# A nanobody against an SRPBCC protein from Galbibacter orientalis

We begin with a nanobody of 124 residues, sitting against an SRPBCC domain-containing protein from Galbibacter orientalis, mostly by way of its CDR3 loop. Every structure here is computed, and every change in binding is a model's judgement of a predicted interface, with nothing measured.

The target sequence is: MESIEHINYIKAPKARVYKTLTSEEGLGQVWTKKLKVKPEVGFINEFDFDEGYITKFKIIELVENNKIVWECTASDKEWIGTKVSFELTEKNNTTTLRLKHYNWKKRTEFYGWCNYNWAMFLLRLKTYCEN

The starting nanobody is: QVQLVESVGGLVQPGDSLRLSCAASGPNAGLDLMAWFRQVPGKEREFVSHIDPLGGTDYADSVEGRFTISRDSAKRTVYLQMNTLAPEDTAAYYCAARRFAFRRIRKASSYDSWGQGTLVTVSS

This is the structural model for those sequences.
């Protein structure tokens, strides 16, 4: 089992980061333009990457302002059954965000592609939340 | 939100080469999927090539082997090297950018930002 892991320091309250990661407005600004998102355990977030590439993440855990966990239920084969977690802590108006994309079977070329893509996502998230 | 400015195109002879550039600016410039499209009057914009933030490239069949897309991250510039030009390559060439979304995309309607276009004419 392999994990993609990133740490991101965001000069914003963790409530703003949490709201961005749990709303259509927030994820629409940092990830996909076409999406369906609701902050409710059991809801299936949908992200449309265009040209029929739809990714579905079931929300399996929410701890308000602290933790979000998604499980991939539809996407590329290597993503199905993997999980994405966002864990937030805050000190001095700076949020530490720990991202994990875990339960990968092995480190493939696609795994490496996604590792880089998650870094790009996190930079967009930081830029959005700090403005 | 990314602003794109293409280089001046030109008039060339069959068999010539020409290099186009596209300078990108704005927040998160360099994180996008960057592409070249071309358009002949009366036709839809046609995919030519794209390059992702990791340097992965793809080409339309009609230009593969003759055209090369590349990126200079320090200058935030994408290039299209066009070799062995033919009259069929005559078109307005457009630089385009799409928010990074884990996918390389060829459909023009999926691109968010566009340059104003630059004319390349290959005499017949």
């Amino acid at each position: 089992m392999e994990s993609i892991e990133h740490i991101n320091y965001i000069k914003a309250p963790k409530a703003r980061v949490y709201k961005t990661l749990t709303s259509e407005e927030g994820l629409g600004q940092v990830w996909t333009k076409k999406l369906k998102v609701k902050p409710e355990v059991g809801f299936i977030n949908e992200f449309d990457f265009d040209e029929g590439y739809i990714t579905k993440f079931k929300i399996i855990e929410l701890v308000e302002n602290n933790k979000i966990v998604w499980e991939c239920t539809a996407s590329d084969k290597e993503w199905i059954g993997t999980k994405v977690s966002f864990e937030l802590t805050e000190k001095n108006n700076t949020t530490t965000l720990r991202l994990k994309h875990y339960n990968w079977k092995k480190r493939t070329e696609f795994y490496g592609w996604c590792n880089y893509n998650w870094a790009m996502f996190l930079l967009r998230l930081k830029t959005y939340c700090e403005n | 939100q990314v602003q794109l400015v293409e280089s001046v195109g030109g008039l060339v002879q069959p068999g010539d080469s020409l290099r186009l550039s596209c300078a990108a600016s704005g927040p998160n410039a360099g994180l996008d999927l960057m592409a070249w499209f071309r358009q002949v009057p009366g036709k839809e914009r046609e995919f030519v090539s794209h390059i992702d933030p990791l340097g992965g490239t793809d080409y339309a069949d009609s230009v593969e082997g003759r055209f090369t897309i590349s990126r200079d991250s320090a200058k935030r510039t994408v290039y299209l090297q066009m070799n062995t030009l033919a009259p069929e390559d005559t078109a307005a060439y457009y630089c385009a950018a799409r928010r990074f979304a884990f996918r390389r995309i060829r459909k023009a309607s999926s691109y968010d930002s566009w340059g104003q276009g630059t004319l390349v004419t290959v005499s017949s």

Numbering runs sequentially along each chain, without an antibody numbering scheme. In CDR3, Phe100, Ala101, Phe102 and Arg103 lie against a largely aromatic surface that includes the target's Trp31, Phe49, Tyr53, Trp79, Trp113 and Trp118. The rest of the loop meets polar groups, among them the target's Lys33, Asp50 and Glu51. CDR1 reaches Met120, Leu123 and Arg124 on a target helix, while CDR2 touches the target's Trp113 and Tyr116.

Each mutant carries one substitution and is compared with the working design, meaning the best so far.

## CDR3 and neighbouring CDR2

Our first mutant has leucine in place of Ala101 in CDR3, and predicted binding stays about the same. Alanine touches the target's Phe49, and the longer leucine reaches Trp31 and Thr32 as well. Meanwhile, the binder's Phe102 loses its own contact with Phe49, so gain and loss may cancel. We keep alanine.

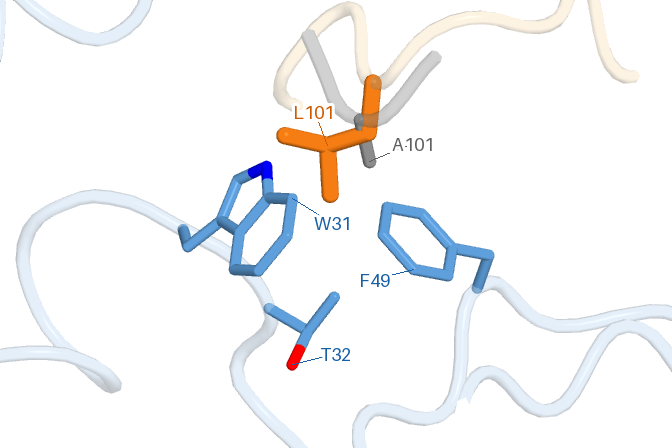
Leucine (orange) in place of the binder's Ala101 (gray), with the target's Trp31, Thr32 and Phe49 in blue. Here and below, any dashes link polar atoms that lie close in one sampled model; some don't hold up in repeat predictions, and the text doesn't count them.

Near the end of CDR3, threonine in place of Asp112 is predicted to weaken binding. The aspartate rests against the target's Lys33 and forms a salt bridge with it, which neutral threonine cannot do. But the mutant cannot be placed reliably on the target, so we cannot tell whether the missing charge is responsible. Aspartate stays.

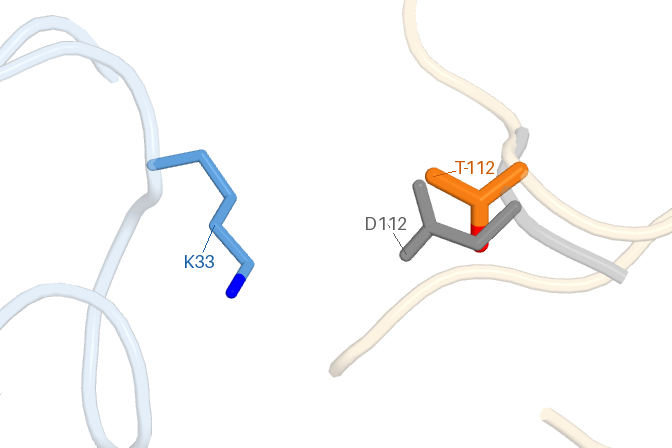
Threonine in place of the binder's Asp112, near the target's Lys33.

With lysine in place of Phe100, the model expects binding to weaken sharply. This CDR3 phenylalanine lies against Trp113 and Met120 on the target's helical face. The lysine mutant has no trustworthy pose, plausibly because a charged group is costly to bury against those nonpolar side chains. We hold on to phenylalanine.

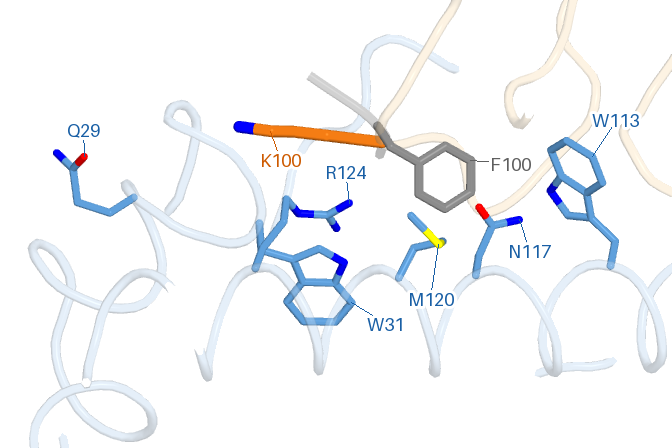
Lysine in place of the binder's Phe100, with target residues including Trp113, Met120 and Arg124.

Now take aspartate in place of Ser110, also in CDR3. It is predicted to weaken binding greatly. The small, neutral serine sits against the target's Asp50, and the mutant settles into no dependable arrangement. Repulsion between neighbouring carboxylates is a likely reason, and serine remains.

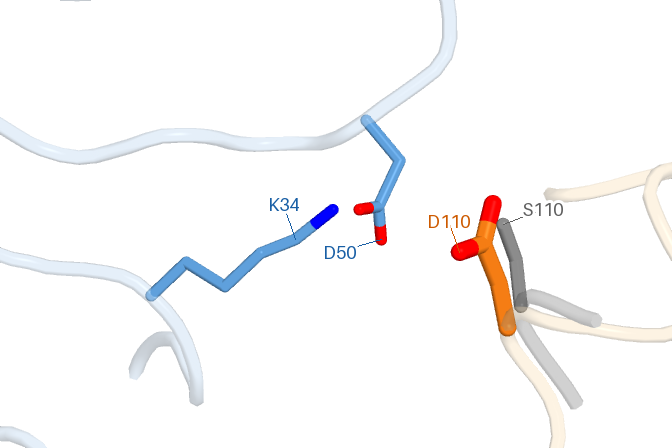
Aspartate in place of the binder's Ser110, with the target's Lys34 and Asp50.

Over in CDR2, phenylalanine in place of Asp52 brings a steep fall in predicted binding. The aspartate only grazes the target's Trp113, and the mutant yields no reliable complex to inspect. So light a contact does not explain the result; perhaps the ring has no room, or the aspartate helps shape its own loop. The working design is still the starting one.

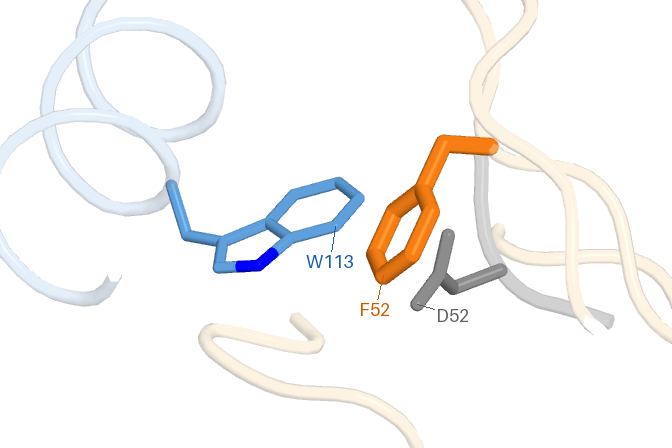
Phenylalanine in place of the binder's Asp52, near the target's Trp113.

## The aromatic surface

Back in CDR3, tryptophan in place of Arg103 is predicted to strengthen binding. Arginine lies against the target's Phe49 and Tyr53 and makes a salt bridge with Asp76. Tryptophan gives up that bridge, keeps both aromatic partners and adds the target's Phe110, although the binder's Phe102 loses touch with Phe49. Among so many rings, a broad indole seems to be worth more than the charge pair. This mutant becomes the working design.

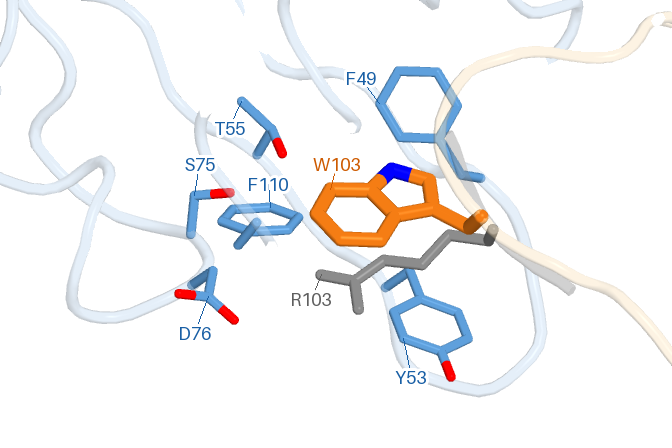
Tryptophan in place of the binder's Arg103, with target residues including Phe49, Tyr53, Asp76 and Phe110.

Next door, we have tyrosine in place of Phe102, and the prediction is weaker binding. Phenylalanine nestles among the target's Trp31, Trp79, Cys114, Asn117 and Trp118, with backbone hydrogen bonds to Trp113 and Asn117. Tyrosine merely brushes Trp113 and Asn117, and a new hydrogen bond from the binder's Ser110 to the target's Glu51 does not compensate. The pocket appears too snug or too nonpolar for the added hydroxyl, so we keep phenylalanine.

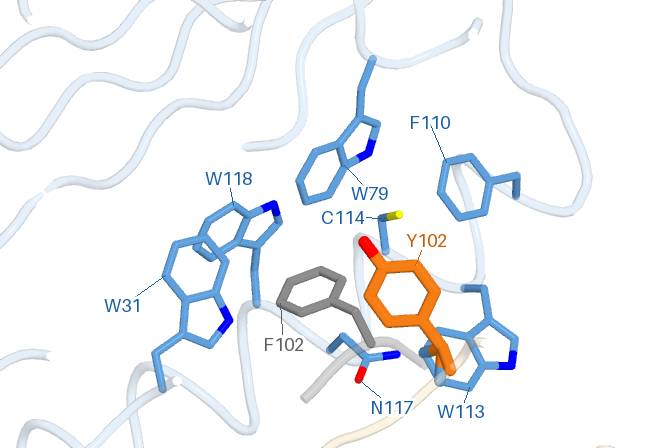
Tyrosine in place of the binder's Phe102, with target residues including Trp31, Trp79, Trp113, Asn117 and Trp118.

## The charged contacts

Serine in place of Asp112 leaves predicted binding essentially unchanged. Serine makes no lasting contact with the target, so the salt bridge to Lys33 disappears. The binder's Arg99 now lies near that like-charged lysine, and its Asn28 leaves the target's Arg124. The bridge therefore looks dispensable here. Threonine's earlier result may reflect its branched shape or the different working design it was tested in. We stay with aspartate.

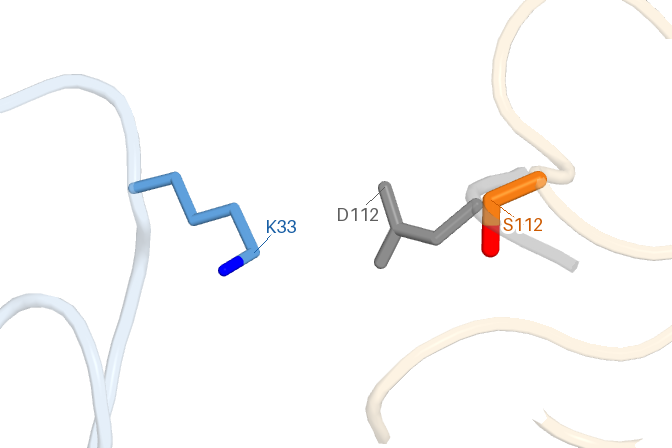
Serine in place of the binder's Asp112, near the target's Lys33.

At the beginning of CDR3, alanine in place of Arg98 is predicted to make little difference. Arginine forms a salt bridge with the target's Asp50, whereas alanine has no steady partner. Elsewhere, the binder's Ser110 gains a hydrogen bond to the target's Glu51, and its Ile105 loses contact with the target's Tyr53. The bridge may contribute little, or the rearrangement may offset its loss. Arginine is retained.

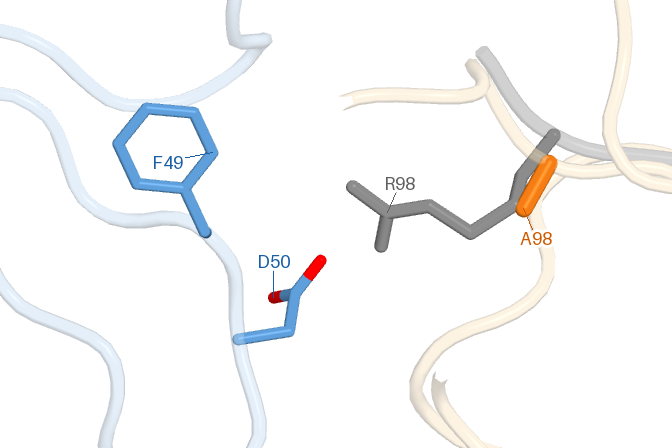
Alanine in place of the binder's Arg98, with the target's Phe49 and Asp50.

What about valine in place of Arg99? Computed binding hardly moves. Arginine donates hydrogen bonds to the backbone of the target's Gly28 and Gln29 and lies against Gln29, Trp31 and Arg124. Valine keeps only the Arg124 contact, and the binder's Asp112 also parts from the target's Lys33. Since Arg99 puts its positive charge close to that of Arg124, relief from repulsion may balance these losses. The working design is unchanged.

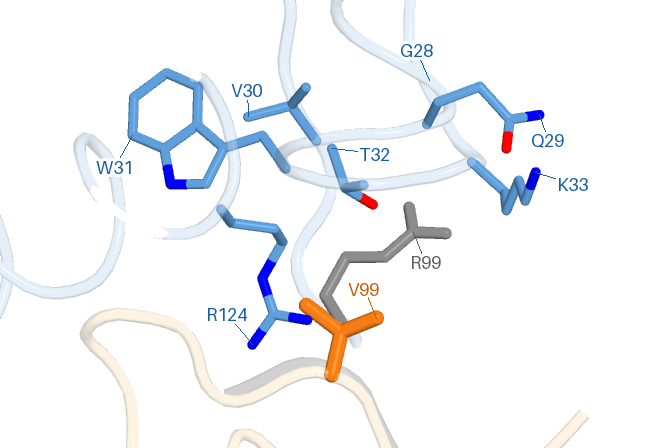
Valine in place of the binder's Arg99, with target residues including Gly28, Gln29, Trp31 and Arg124.

## The middle of CDR3, from Phe49 to Glu51 and the pocket

Proline in place of Trp103 is predicted to weaken binding severely. Tryptophan spans the target's Phe49, Tyr53 and Phe110, and with proline the model finds no convincing pose. Proline offers far less surface than either tryptophan or arginine, and it restricts the backbone, so both packing and loop shape may suffer. Tryptophan stays.

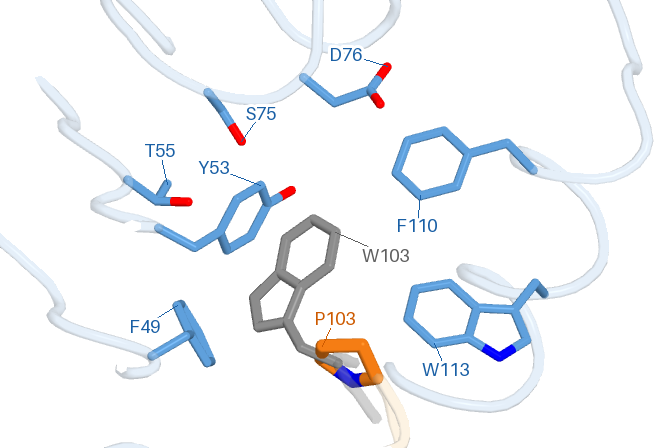
Proline in place of the binder's Trp103, with target residues including Phe49, Tyr53 and Phe110.

Glutamate in place of Lys107 reverses a charge, with no appreciable change in predicted binding. Both residues rest against the target's Glu51 and hydrogen-bond to it through their backbone. Glutamate brings a like charge close to Glu51, apparently at little cost, which suggests that the backbone matters more here than the side chain. We keep lysine.

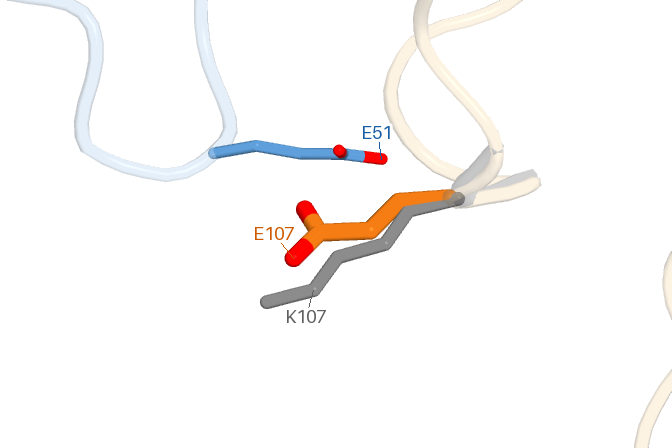
Glutamate in place of the binder's Lys107, beside the target's Glu51.

Returning to the pocket, leucine in place of Phe102 is expected to weaken binding. Leucine preserves the backbone hydrogen bonds and the contacts with the target's Trp79, Cys114 and Asn117, and it adds packing against Phe110 and Trp113. However, it loses Trp31 and Trp118, while the binder's Asn28 slips off the target's Arg124. Being hydrophobic is seemingly not enough: the pocket appears to prefer the reach and flatness of a phenyl ring. Phenylalanine remains.

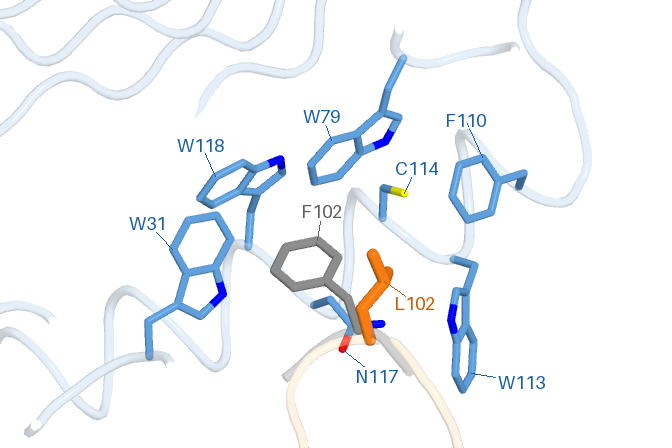
Leucine in place of the binder's Phe102, with target residues including Trp31, Trp79, Phe110, Trp113 and Trp118.

With tyrosine in place of Arg106, the computed interface points to stronger binding. Old and new residues make the same backbone hydrogen bond to the target's Glu51, so direct contacts do not explain the gain. Elsewhere, the binder's Phe100 picks up contact with the target's Met120, and its Ser110 both touches and hydrogen-bonds to Glu51. Tyrosine may help seat the loop, though that Ser110 bond also appeared in mutants that did not improve. We carry tyrosine forward alongside Trp103.

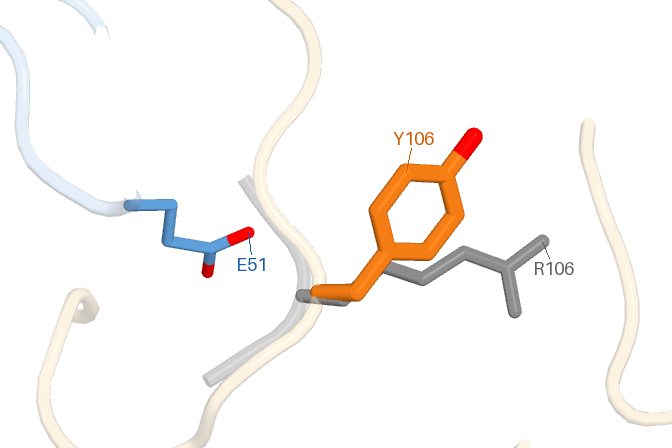
Tyrosine in place of the binder's Arg106, beside the target's Glu51.

We now revisit leucine in place of Ala101, which in this working design is predicted to strengthen binding. As before, leucine extends alanine's contact with the target's Phe49 to Trp31 and Thr32. The binder's Arg99 shifts from the target's Trp31 to Lys33, its Phe102 loses the backbone bond to Asn117, and its Ile105 leaves Asp50.

Why the different outcome? With Trp103 and Tyr106 present, Phe102 has no Phe49 contact left to lose, so leucine's added packing may now be a net gain. That is an inference, and we cannot say which of the earlier substitutions matters. Leucine joins the working design.

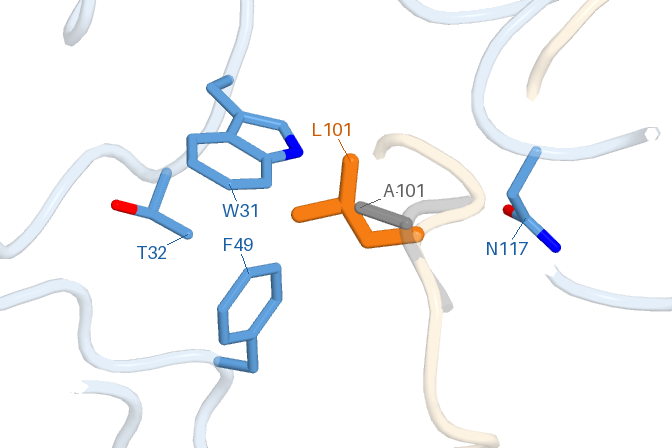
Leucine in place of the binder's Ala101, with the target's Trp31, Thr32, Phe49 and Asn117.

For proline in place of Phe102, the model predicts much weaker binding. The backbone bond to the target's Trp113 survives, as do contacts with Cys114 and Asn117, but Trp31, Trp79 and Trp118 are all lost. The binder's Leu101 also lets go of the target's Trp31 and Thr32, and its Arg99 leaves Lys33, although its Phe100 gains the target's Tyr116. Proline probably leaves the pocket underfilled and distorts the loop around it. We keep phenylalanine.

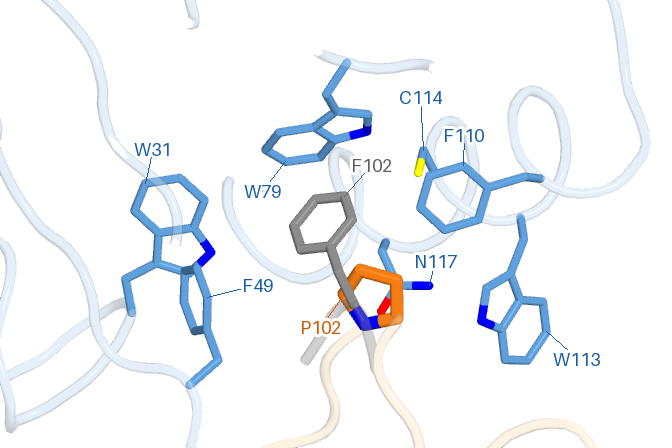
Proline in place of the binder's Phe102, with target residues including Trp31, Trp79, Trp113, Cys114 and Asn117.

## The interface as a whole

The best design overall has leucine in place of Ala101, tryptophan in place of Arg103 and tyrosine in place of Arg106. It is predicted to bind much more strongly than the starting nanobody, and its interface is modelled with confidence.

Its sequence is: QVQLVESVGGLVQPGDSLRLSCAASGPNAGLDLMAWFRQVPGKEREFVSHIDPLGGTDYADSVEGRFTISRDSAKRTVYLQMNTLAPEDTAAYYCAARRFLFWRIYKASSYDSWGQGTLVTVSS

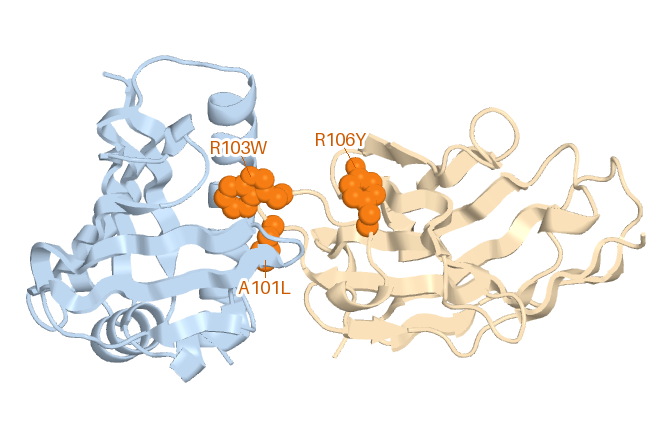
The final complex, with the target in pale blue, the binder in pale orange and the side chains that differ from the start as orange spheres.

So what does this target want? The predictions favor a hydrophobic run at binder positions 100 to 103. That means phenylalanine at 100 against the target's Trp113 and Met120, and phenylalanine at 102 among Trp31, Trp79 and Trp118. Position 103 suits tryptophan, which covers the target's Phe49, Tyr53, Trp79 and Phe110 in the final model. Leucine at 101 helps, but did so only with Trp103 and Tyr106 present.

Around that core, the predictions favor tyrosine at binder position 106 and a small, neutral residue at 110, with the backbone at 106 and 107 bonded to the target's Glu51. The binder's charges at 98, 99, 107 and 112 each look negotiable, though changing them brought no predicted gain. The predictions disfavor lysine at 100, aspartate at 110, phenylalanine at 52, threonine at 112 and proline at 103, and at 102 they prefer phenylalanine to every replacement tried.